Designing a minibinder against a Spirochaeta thermophila tetraphosphatase

A tyrosine stood out in the binding site, lying in a loop just past the end of a helix, among valine, leucine and histidine side chains. It belonged to the target, the symmetrical bis(5'-nucleosyl)-tetraphosphatase of Spirochaeta thermophila. The binder was a helical protein of 89 residues. All structures and outcomes here came from a computational model, and none was checked by experiment.

Target sequence: MREVHGGLKRLVGPARYRHSLRVATLCREIARREGVSIVSAHVAGLSHDLARDLPRDVLVAFVPCLEDVGKHEVEHPVLLHGAVAAHLLAHVYGLPIPEILEAVRHHTLGAPGLGPLGQILFCADYLEPQRTHISREEAGRILSLPLPDMVCAVVEHMERSGFPVHPVTMEMYRALREERVNAHV

Starting binder: SEFEEFKSILAGYDEDDDEFWERLDSFVKRLLISVKKRAFSYDKKVRKKHGSPALDDFFKEYLLSDEFEDFFFKYFFKDDDDFLKDLKN

This is the structural model for those sequences.
């Protein structure tokens, strides 16, 4: 794999691009097993961080163009990068595909009612092979789980590792736990 | 839509089929032209509604730059032979 594409001017740095490739690869692996579109998984994974390295003042400048921006995102502008990426995908890249936009929009914190592609991307971003916040053995165990359980295991790992888990993420977690209990009745 | 055309082309993936590669190359070139047109249209719409120095710099330095074409092409296609092989399986 080449480190840096000639002509790139730091929209997405080499490390961020390589991360996005690893996430896209993992998204495709999970999607194949879960019966989700491989093409959608690739696009969502590869594009999720396209706005990640934008300066804070640029991210904030997008707010008037965005829908459904939460107070927590305005207060912590780095959290806007998913919304900005989804906006650019829809309006510039010609990809107004609802499941892709939802997955990219909510990839950092998740959301209650997040669809399968969004769940895949949320997990893959946390579990991709170069992440150091989780051992390869534990990542492998979590990756062996079906989707609702995989999301829950990721959130539980965040808690065990001492990461502050955002209330939105916890709302998603609780909703998925409730769905799993009801599906077994 | 451009995404549905993309999926239709990829459904015919065959690494030994020159026509597959010609269709994919032609599609990617057309998509890039369409993306550039949408970038210019978006810039005009945003400047009219939400003018901001930070957003203007983003458009000039990234979205409307000459390097955007290379970034777009690489971003979706260039360094991921594994993606295409995954479609086969």
């Amino acid at each position: 794999m080449r480190e840096v594409h000639g002509g790139l001017k730091r929209l997405v740095g080499p490390a961020r691009y390589r991360h996005s490739l690893r996430v896209a690869t993992l998204c495709r692996e999970i999607a194949r097993r879960e019966g989700v579109s491989i093409v959608s998984a690739h696009v969502a994974g590869l594009s999720h961080d396209l706005a990640r390295d934008l300066p804070r003042d640029v991210l904030v400048a997008f707010v008037p163009c965005l829908e459904d921006v939460g107070k927590h995102e305005v207060e912590h502008p780095v959290l806007l990068h998913g919304a900005v990426a989804a906006h650019l995908l829809a309006h510039v890249y010609g990809l107004p595909i609802p499941e892709i936009l939802e997955a990219v929009r909510h990839h950092t914190l998740g959301a209650p009612g997040l669809g399968p592609l969004g769940q895949i991307l949320f997990c893959a971003d946390y579990l991709e092979p170069q992440r150091t916040h989780i051992s390869r053995e534990e990542a492998g165990r979590i990756l062996s789980l079906p989707l609702p359980d995989m999301v829950c295991a990721v959130v539980e790992h965040m808690e065990r590792s001492g990461f502050p888990v955002h209330p939105v993420t916890m709302e998603m977690y609780r909703a998925l736990r409730e769905e799993r209990v009801n599906a077994h009745v | 839509s451009e995404f549905e055309e993309f999926k239709s082309i990829l459904a015919g993936y065959d690494e030994d089929d020159d026509e597959f590669w010609e269709r994919l190359d032609s599609f990617v070139k057309r998509l890039l032209i369409s993306v550039k047109k949408r970038a210019f249209s978006y810039d005009k719409k945003v400047r009219k509604k939400h003018g901001s120095p930070a957003l203007d710099d983003f458009f000039k330095e990234y979205l409307l730059s000459d390097e955007f074409e290379d970034f777009f092409f690489k971003y979706f296609f260039k360094d991921d032979d594994d993606f295409l092989k995954d479609l086969k399986n």

That tyrosine was Y93, and the binder's second helix lay against it and the neighbouring V92. The first helix covered the target's V39, the third met L11, V58 and F62, the fourth reached Y17 and L46, and the fifth lay near R28. Each candidate carried one or more swaps in the binder and was compared with the parent sequence, meaning the best design up to that point.

The first candidate combined L to R at position 31, L to K at position 55 and L to K at position 63. The modelled interaction got much weaker, and no reliable pose emerged. The binder's L55, in helix 3, had rested on the target's A61 and F62, while L31 and L63 had grazed Y93 and V92 respectively. Placing charges against these largely nonpolar surfaces was probably costly, though no single swap could be blamed.

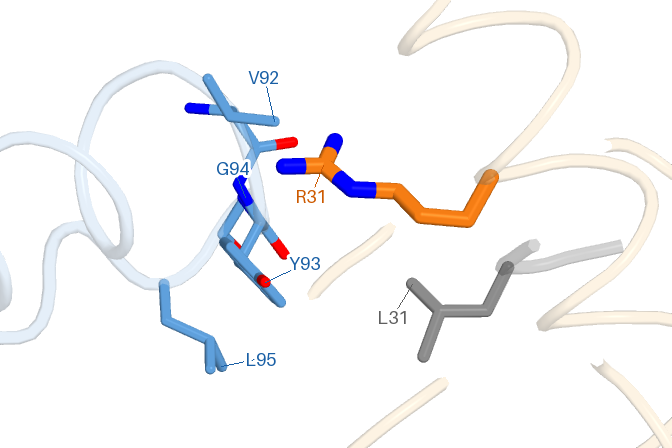
L to R at position 31, overlaid on the parent pose near target V92, Y93, G94 and L95, with the old side chain gray, the new one orange and the target's residues blue. These views use one predicted model apiece and draw its polar contacts as dashes; a bond that most other predictions lack is treated as absent in the text.

Next came F to Y at position 6, F to P at position 71 and N to R at position 89. The predicted interaction weakened sharply, and the binder settled in a different pose. Its residue 6 moved from the target's V39 to L95 and I97. P71 lost the phenylalanine's packing on target L11 and V12, and R89 lost a backbone hydrogen bond with target R32. Proline may also have disrupted helix 4, since it lacks a backbone amide hydrogen.

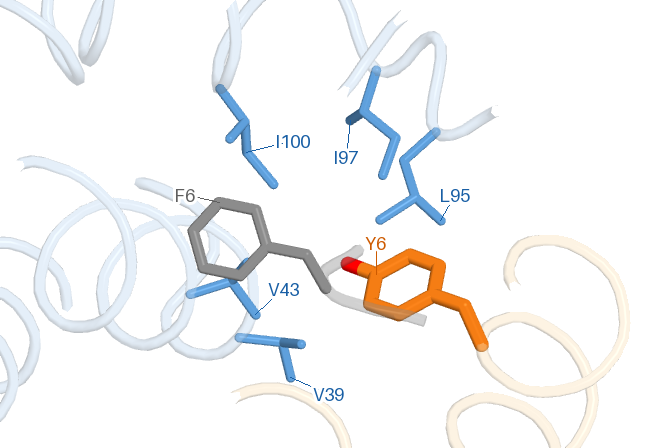
F to Y at position 6, with the poses superposed, near target V39, L95 and I97.

A lone swap, L to Y at position 31, made the modelled interaction stronger. Where leucine had only brushed the target's Y93 from helix 2, tyrosine packed against it and hydrogen-bonded to its backbone. The longer side chain apparently suited a loop offering both a ring and a free backbone group. The binder's F76 also gained packing on target H42, V43 and L46. This candidate became the parent sequence.

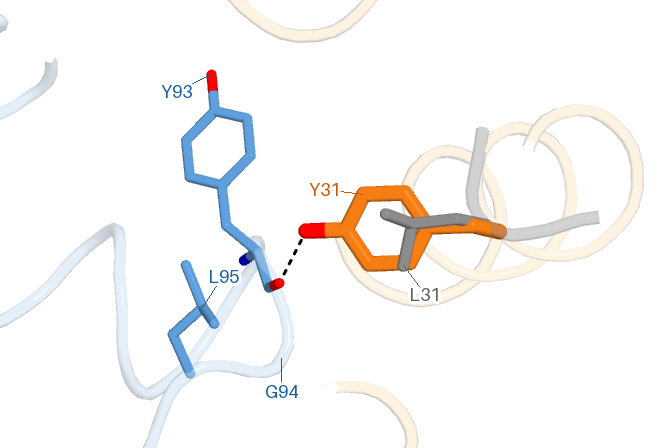
L to Y at position 31, beside target Y93, G94 and L95.

The following candidate carried W to F at position 21, H to I at position 50 and K to E at position 74. Again the modelled interaction strengthened. The binder's residue 21 made no lasting target contact in either form. In helix 2, I50 reached the target's C65 as well as P64, which the histidine had touched, and in helix 4, E74 gained a backbone hydrogen bond with target Y17. The credit could not be divided, and all three swaps passed into the parent sequence.

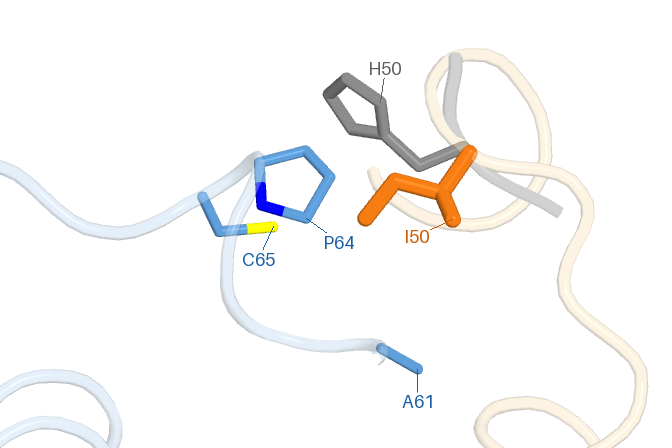
H to I at position 50, beside target A61, P64 and C65.

With L to V at position 10 and F to Y at position 58, the predicted interaction got weaker. The shorter V10, in helix 1, scarcely reached the target's V39. In helix 3, Y58 kept the phenylalanine's contacts with target L11 and V58 but lost L54 and F62. A hydroxyl may have fitted poorly in that oily cluster, although either swap could have caused the loss.

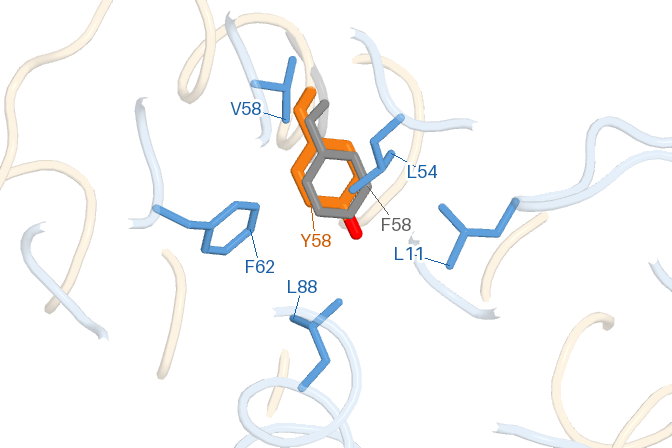
F to Y at position 58, among target L11, L54, V58 and F62.

Pairing L to Y at position 32 with L to F at position 63 gave a stronger modelled interaction. The binder's residue 32 had no stable target contact before or after. In helix 3, F63 packed on the target's L88, V92 and Y93, which leucine had only skimmed, so better filling of this patch was a plausible but unisolated cause. Elsewhere, the binder's F59 met target V92, and its E74 formed a salt bridge with target R10. Both swaps joined the parent sequence.

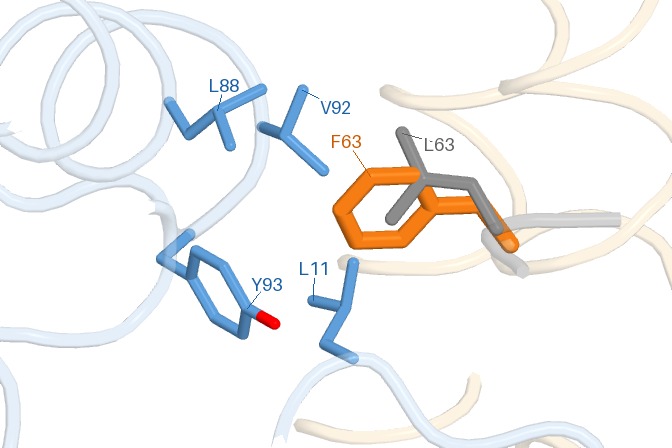
L to F at position 63, beside target L88, V92 and Y93.

Another candidate brought together Y to V at position 75, D to E at position 86 and N to Q at position 89. The modelled interaction weakened. From helix 4, the binder's Y75 had packed on target V12, Y17, L46 and L50 and hydrogen-bonded to S20 and the backbone of L46. Valine kept only packing on Y17 and L46. The binder's E86 added a salt bridge with target R32 to the one with R28, while Q89 gave up a marginal contact with R32.

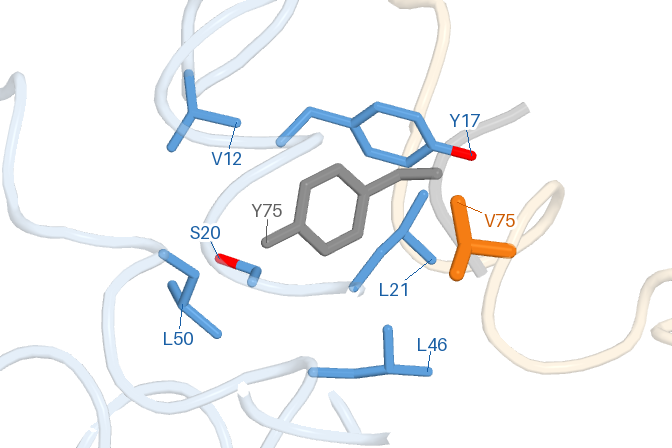
Y to V at position 75, among target V12, Y17, S20, L46 and L50.

Y to V at position 75 was then tried alone, and the predicted interaction was again weaker. Valine touched the target's L8 and L46 but made none of the tyrosine's hydrogen bonds, and the salt bridge from binder E74 to target R10 disappeared. This swap was therefore harmful by itself, probably because a short nonpolar side chain could neither fill the space nor reach its polar groups.

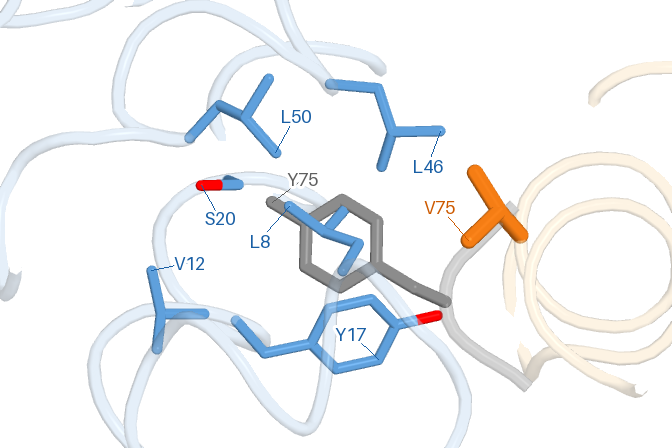
Y to V at position 75 as a single swap, near target L8, S20, L46 and L50.

The combination of F to L at position 3, E to V at position 74 and F to L at position 76 weakened the modelled interaction. In helix 1, L3 held on to the target's L95 and I97 but lost V39 and I100. The binder's V74 lost the links to target R10 and Y17, and its L76 touched L46 instead of L50 and Y93. Each swap removed contacts, so the cost may have been shared.

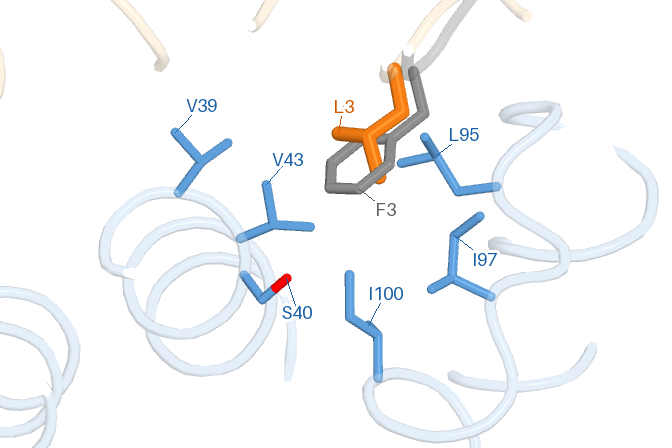
F to L at position 3, near target V39, L95, I97 and I100.

After E to A at position 61, F to T at position 63 and E to R at position 74, the modelled interaction was far weaker. The binder's A61 gave up a salt bridge with target K9, and its T63 no longer reached L88, V92 or Y93. Its R74 kept the backbone hydrogen bond with target Y17 but put a positive charge beside R10. Lost packing and poorer charge matching could both have contributed.

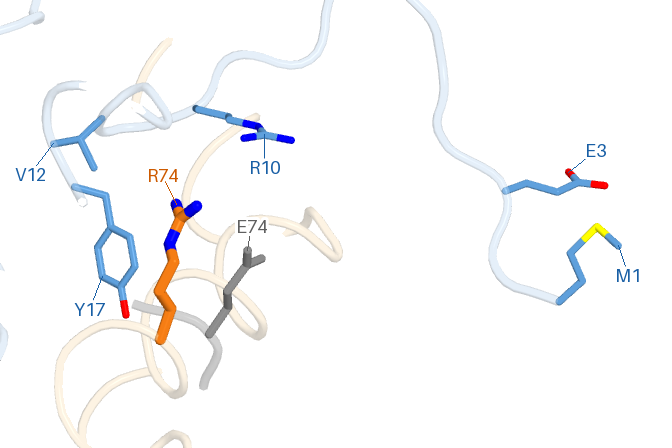
E to R at position 74, near target R10, V12 and Y17.

F to M at position 63 left the modelled interaction about the same, and the parent sequence stayed. Methionine still packed on the target's V92 and Y93, though it lost L88. A long, flexible nonpolar side chain seemed able to stand in for the ring.

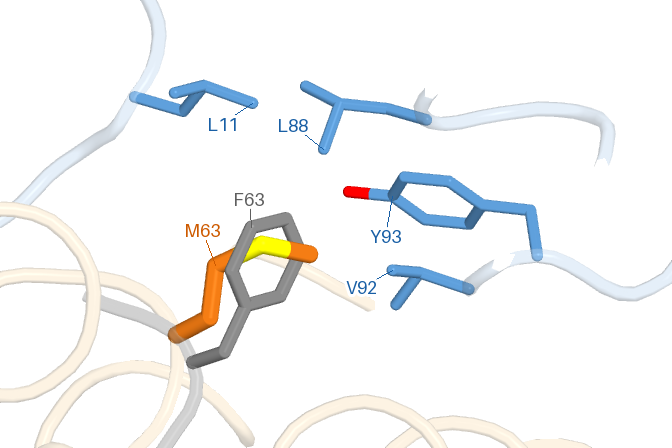
F to M at position 63, near target L88, V92 and Y93.

Changing R to H at position 38 produced a weaker predicted interaction. From helix 2, arginine had packed on the target's V92 and G94 and hydrogen-bonded to the backbone of V92. Histidine kept only the V92 packing. It was probably too short to reach the backbone carbonyl, a natural partner for arginine at the end of a helix.

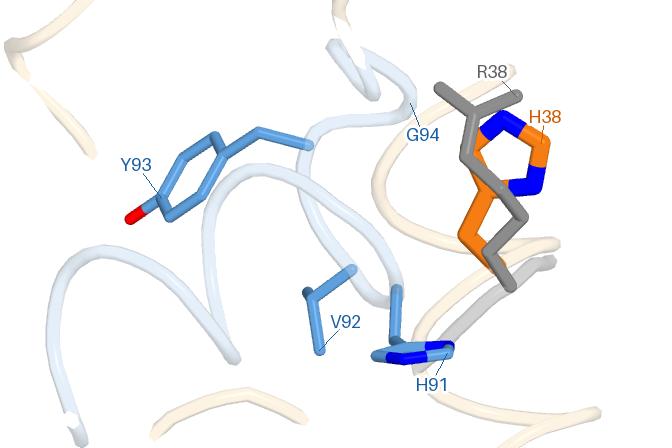
R to H at position 38, beside target H91, V92, Y93 and G94.

A further candidate had L to Y at position 55, E to F at position 74 and N to E at position 89. The modelled interaction fell steeply, leaving no dependable pose in which to read new contacts. Tyrosine may have crowded the target's A61 and F62, where leucine had fitted, and phenylalanine could not form a salt bridge with target R10. The individual effects remained unknown.

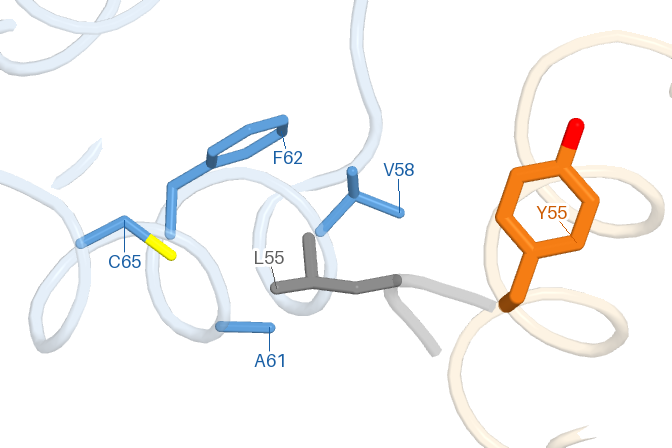
L to Y at position 55, overlaid on the parent pose near target V58, A61, F62 and C65.

On its own, F to Y at position 76 made the modelled interaction much weaker. The phenylalanine in helix 4 had packed on the target's L50 and Y93, whereas tyrosine lay against L46 and S47. The pose shifted, and the binder's F58, F59 and F71 each lost packing. The added hydroxyl presumably could not be accommodated where the plain ring had sat.

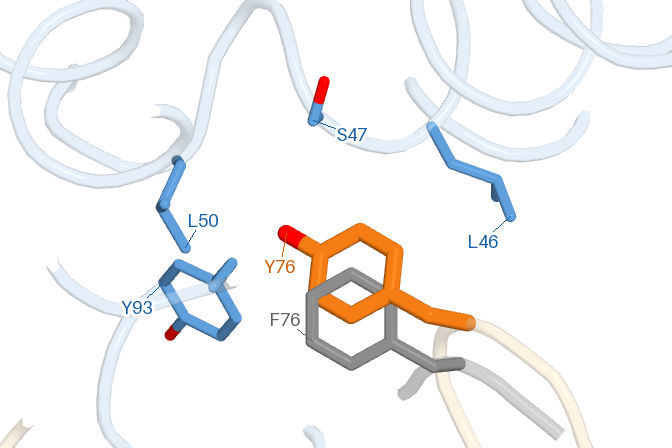
F to Y at position 76, among target L46, S47, L50 and Y93.

For F to Q at position 63, the predicted interaction was far weaker, and the model found no convincing pose. Glutamine resembles methionine in size but ends in a polar amide. The contrast suggested that the target's L88, V92 and Y93 called for a largely nonpolar partner.

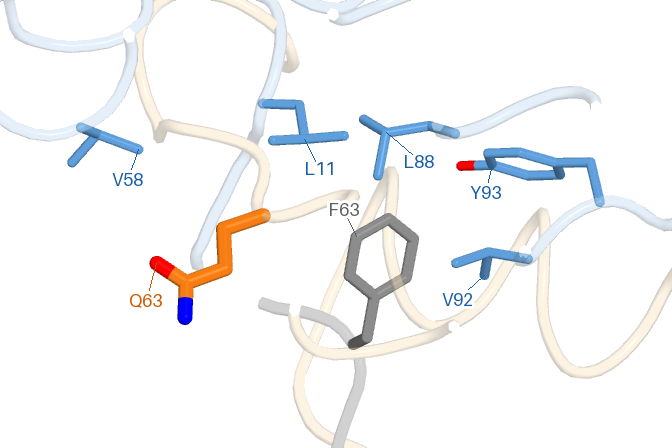
F to Q at position 63, overlaid on the parent pose near target L88, V92 and Y93.

F to Y at position 63 made no real difference to the modelled interaction, so the parent sequence was kept. Tyrosine lost the target's L88 but packed on V92 and Y93 and hydrogen-bonded to Y93. A hydroxyl was tolerated here, perhaps because it found a partner while the ring still covered the patch.

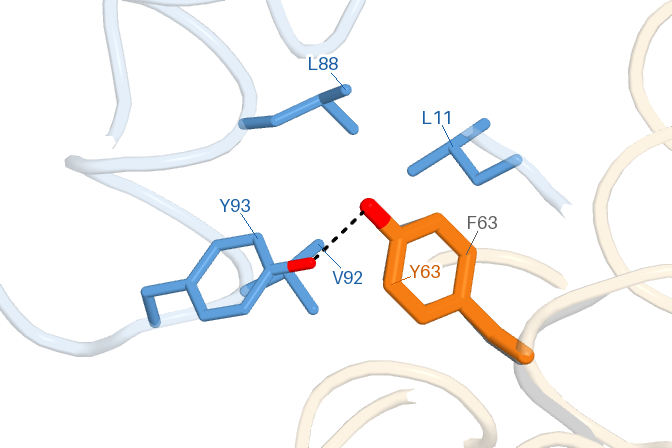
F to Y at position 63, near target L88, V92 and Y93.

With Y to P at position 31, the modelled interaction weakened greatly. Proline lost both the packing on target Y93 and the hydrogen bond to its backbone. The pose shifted, and the binder's R38 let go of the backbone of target V92. Distortion of helix 2 may have added to the loss.

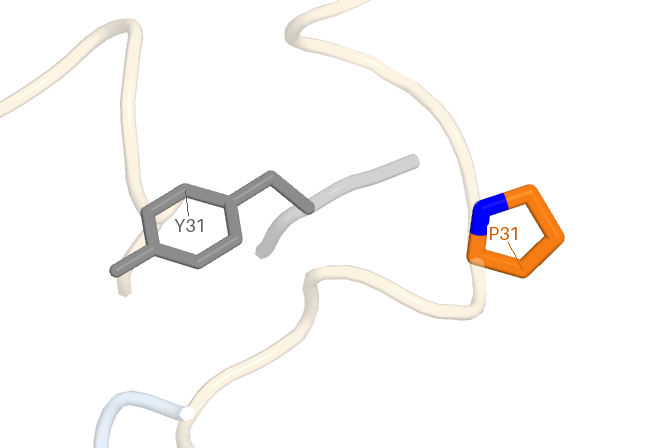
Y to P at position 31, with the poses superposed and no target residue near enough to be drawn.

The best design overall was the parent sequence formed by the swaps at positions 32 and 63. It differed from the start by F21, Y31, Y32, I50, F63 and E74. Its modelled interaction was far stronger than that of the starting binder, and its interface was predicted with confidence.

Final binder: SEFEEFKSILAGYDEDDDEFFERLDSFVKRYYISVKKRAFSYDKKVRKKIGSPALDDFFKEYFLSDEFEDFFFEYFFKDDDDFLKDLKN

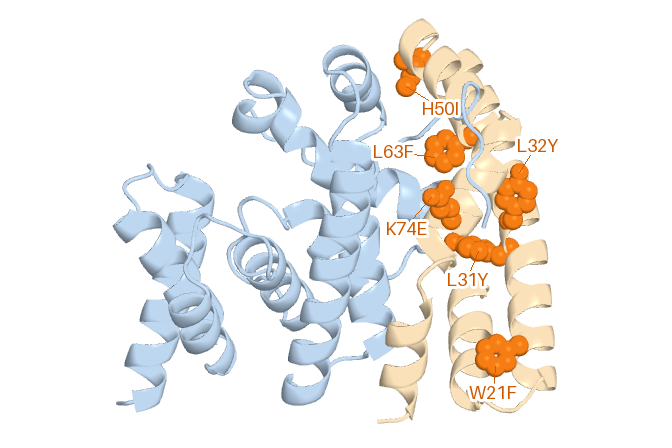
The final complex, with the target pale blue, the binder pale orange and the side chains that differ from the start as orange spheres.

The predictions favored a binder that surrounded the target's V92 and Y93. Tyrosine at binder position 31 and arginine at 38 supplied both packing and hydrogen bonds to the target's backbone. Position 63 called for a large, mostly nonpolar side chain, with phenylalanine, methionine and tyrosine about equal. Position 76 favored phenylalanine against target L50 and Y93, and position 75 favored tyrosine, which combined packing with hydrogen bonds to target S20 and L46.

Evidence from combined swaps was less certain, but it favored keeping the binder's nonpolar F3, F6, L10, I50, L55, F58 and F71, along with glutamates at 61 and 74 facing the target's K9 and R10. The predictions argued against proline in the contacting helices, shorter side chains at 38 and 75, glutamine at 63 and an added hydroxyl at 76. More tentatively, they also argued against positive charge on the nonpolar patches or beside the target's R10.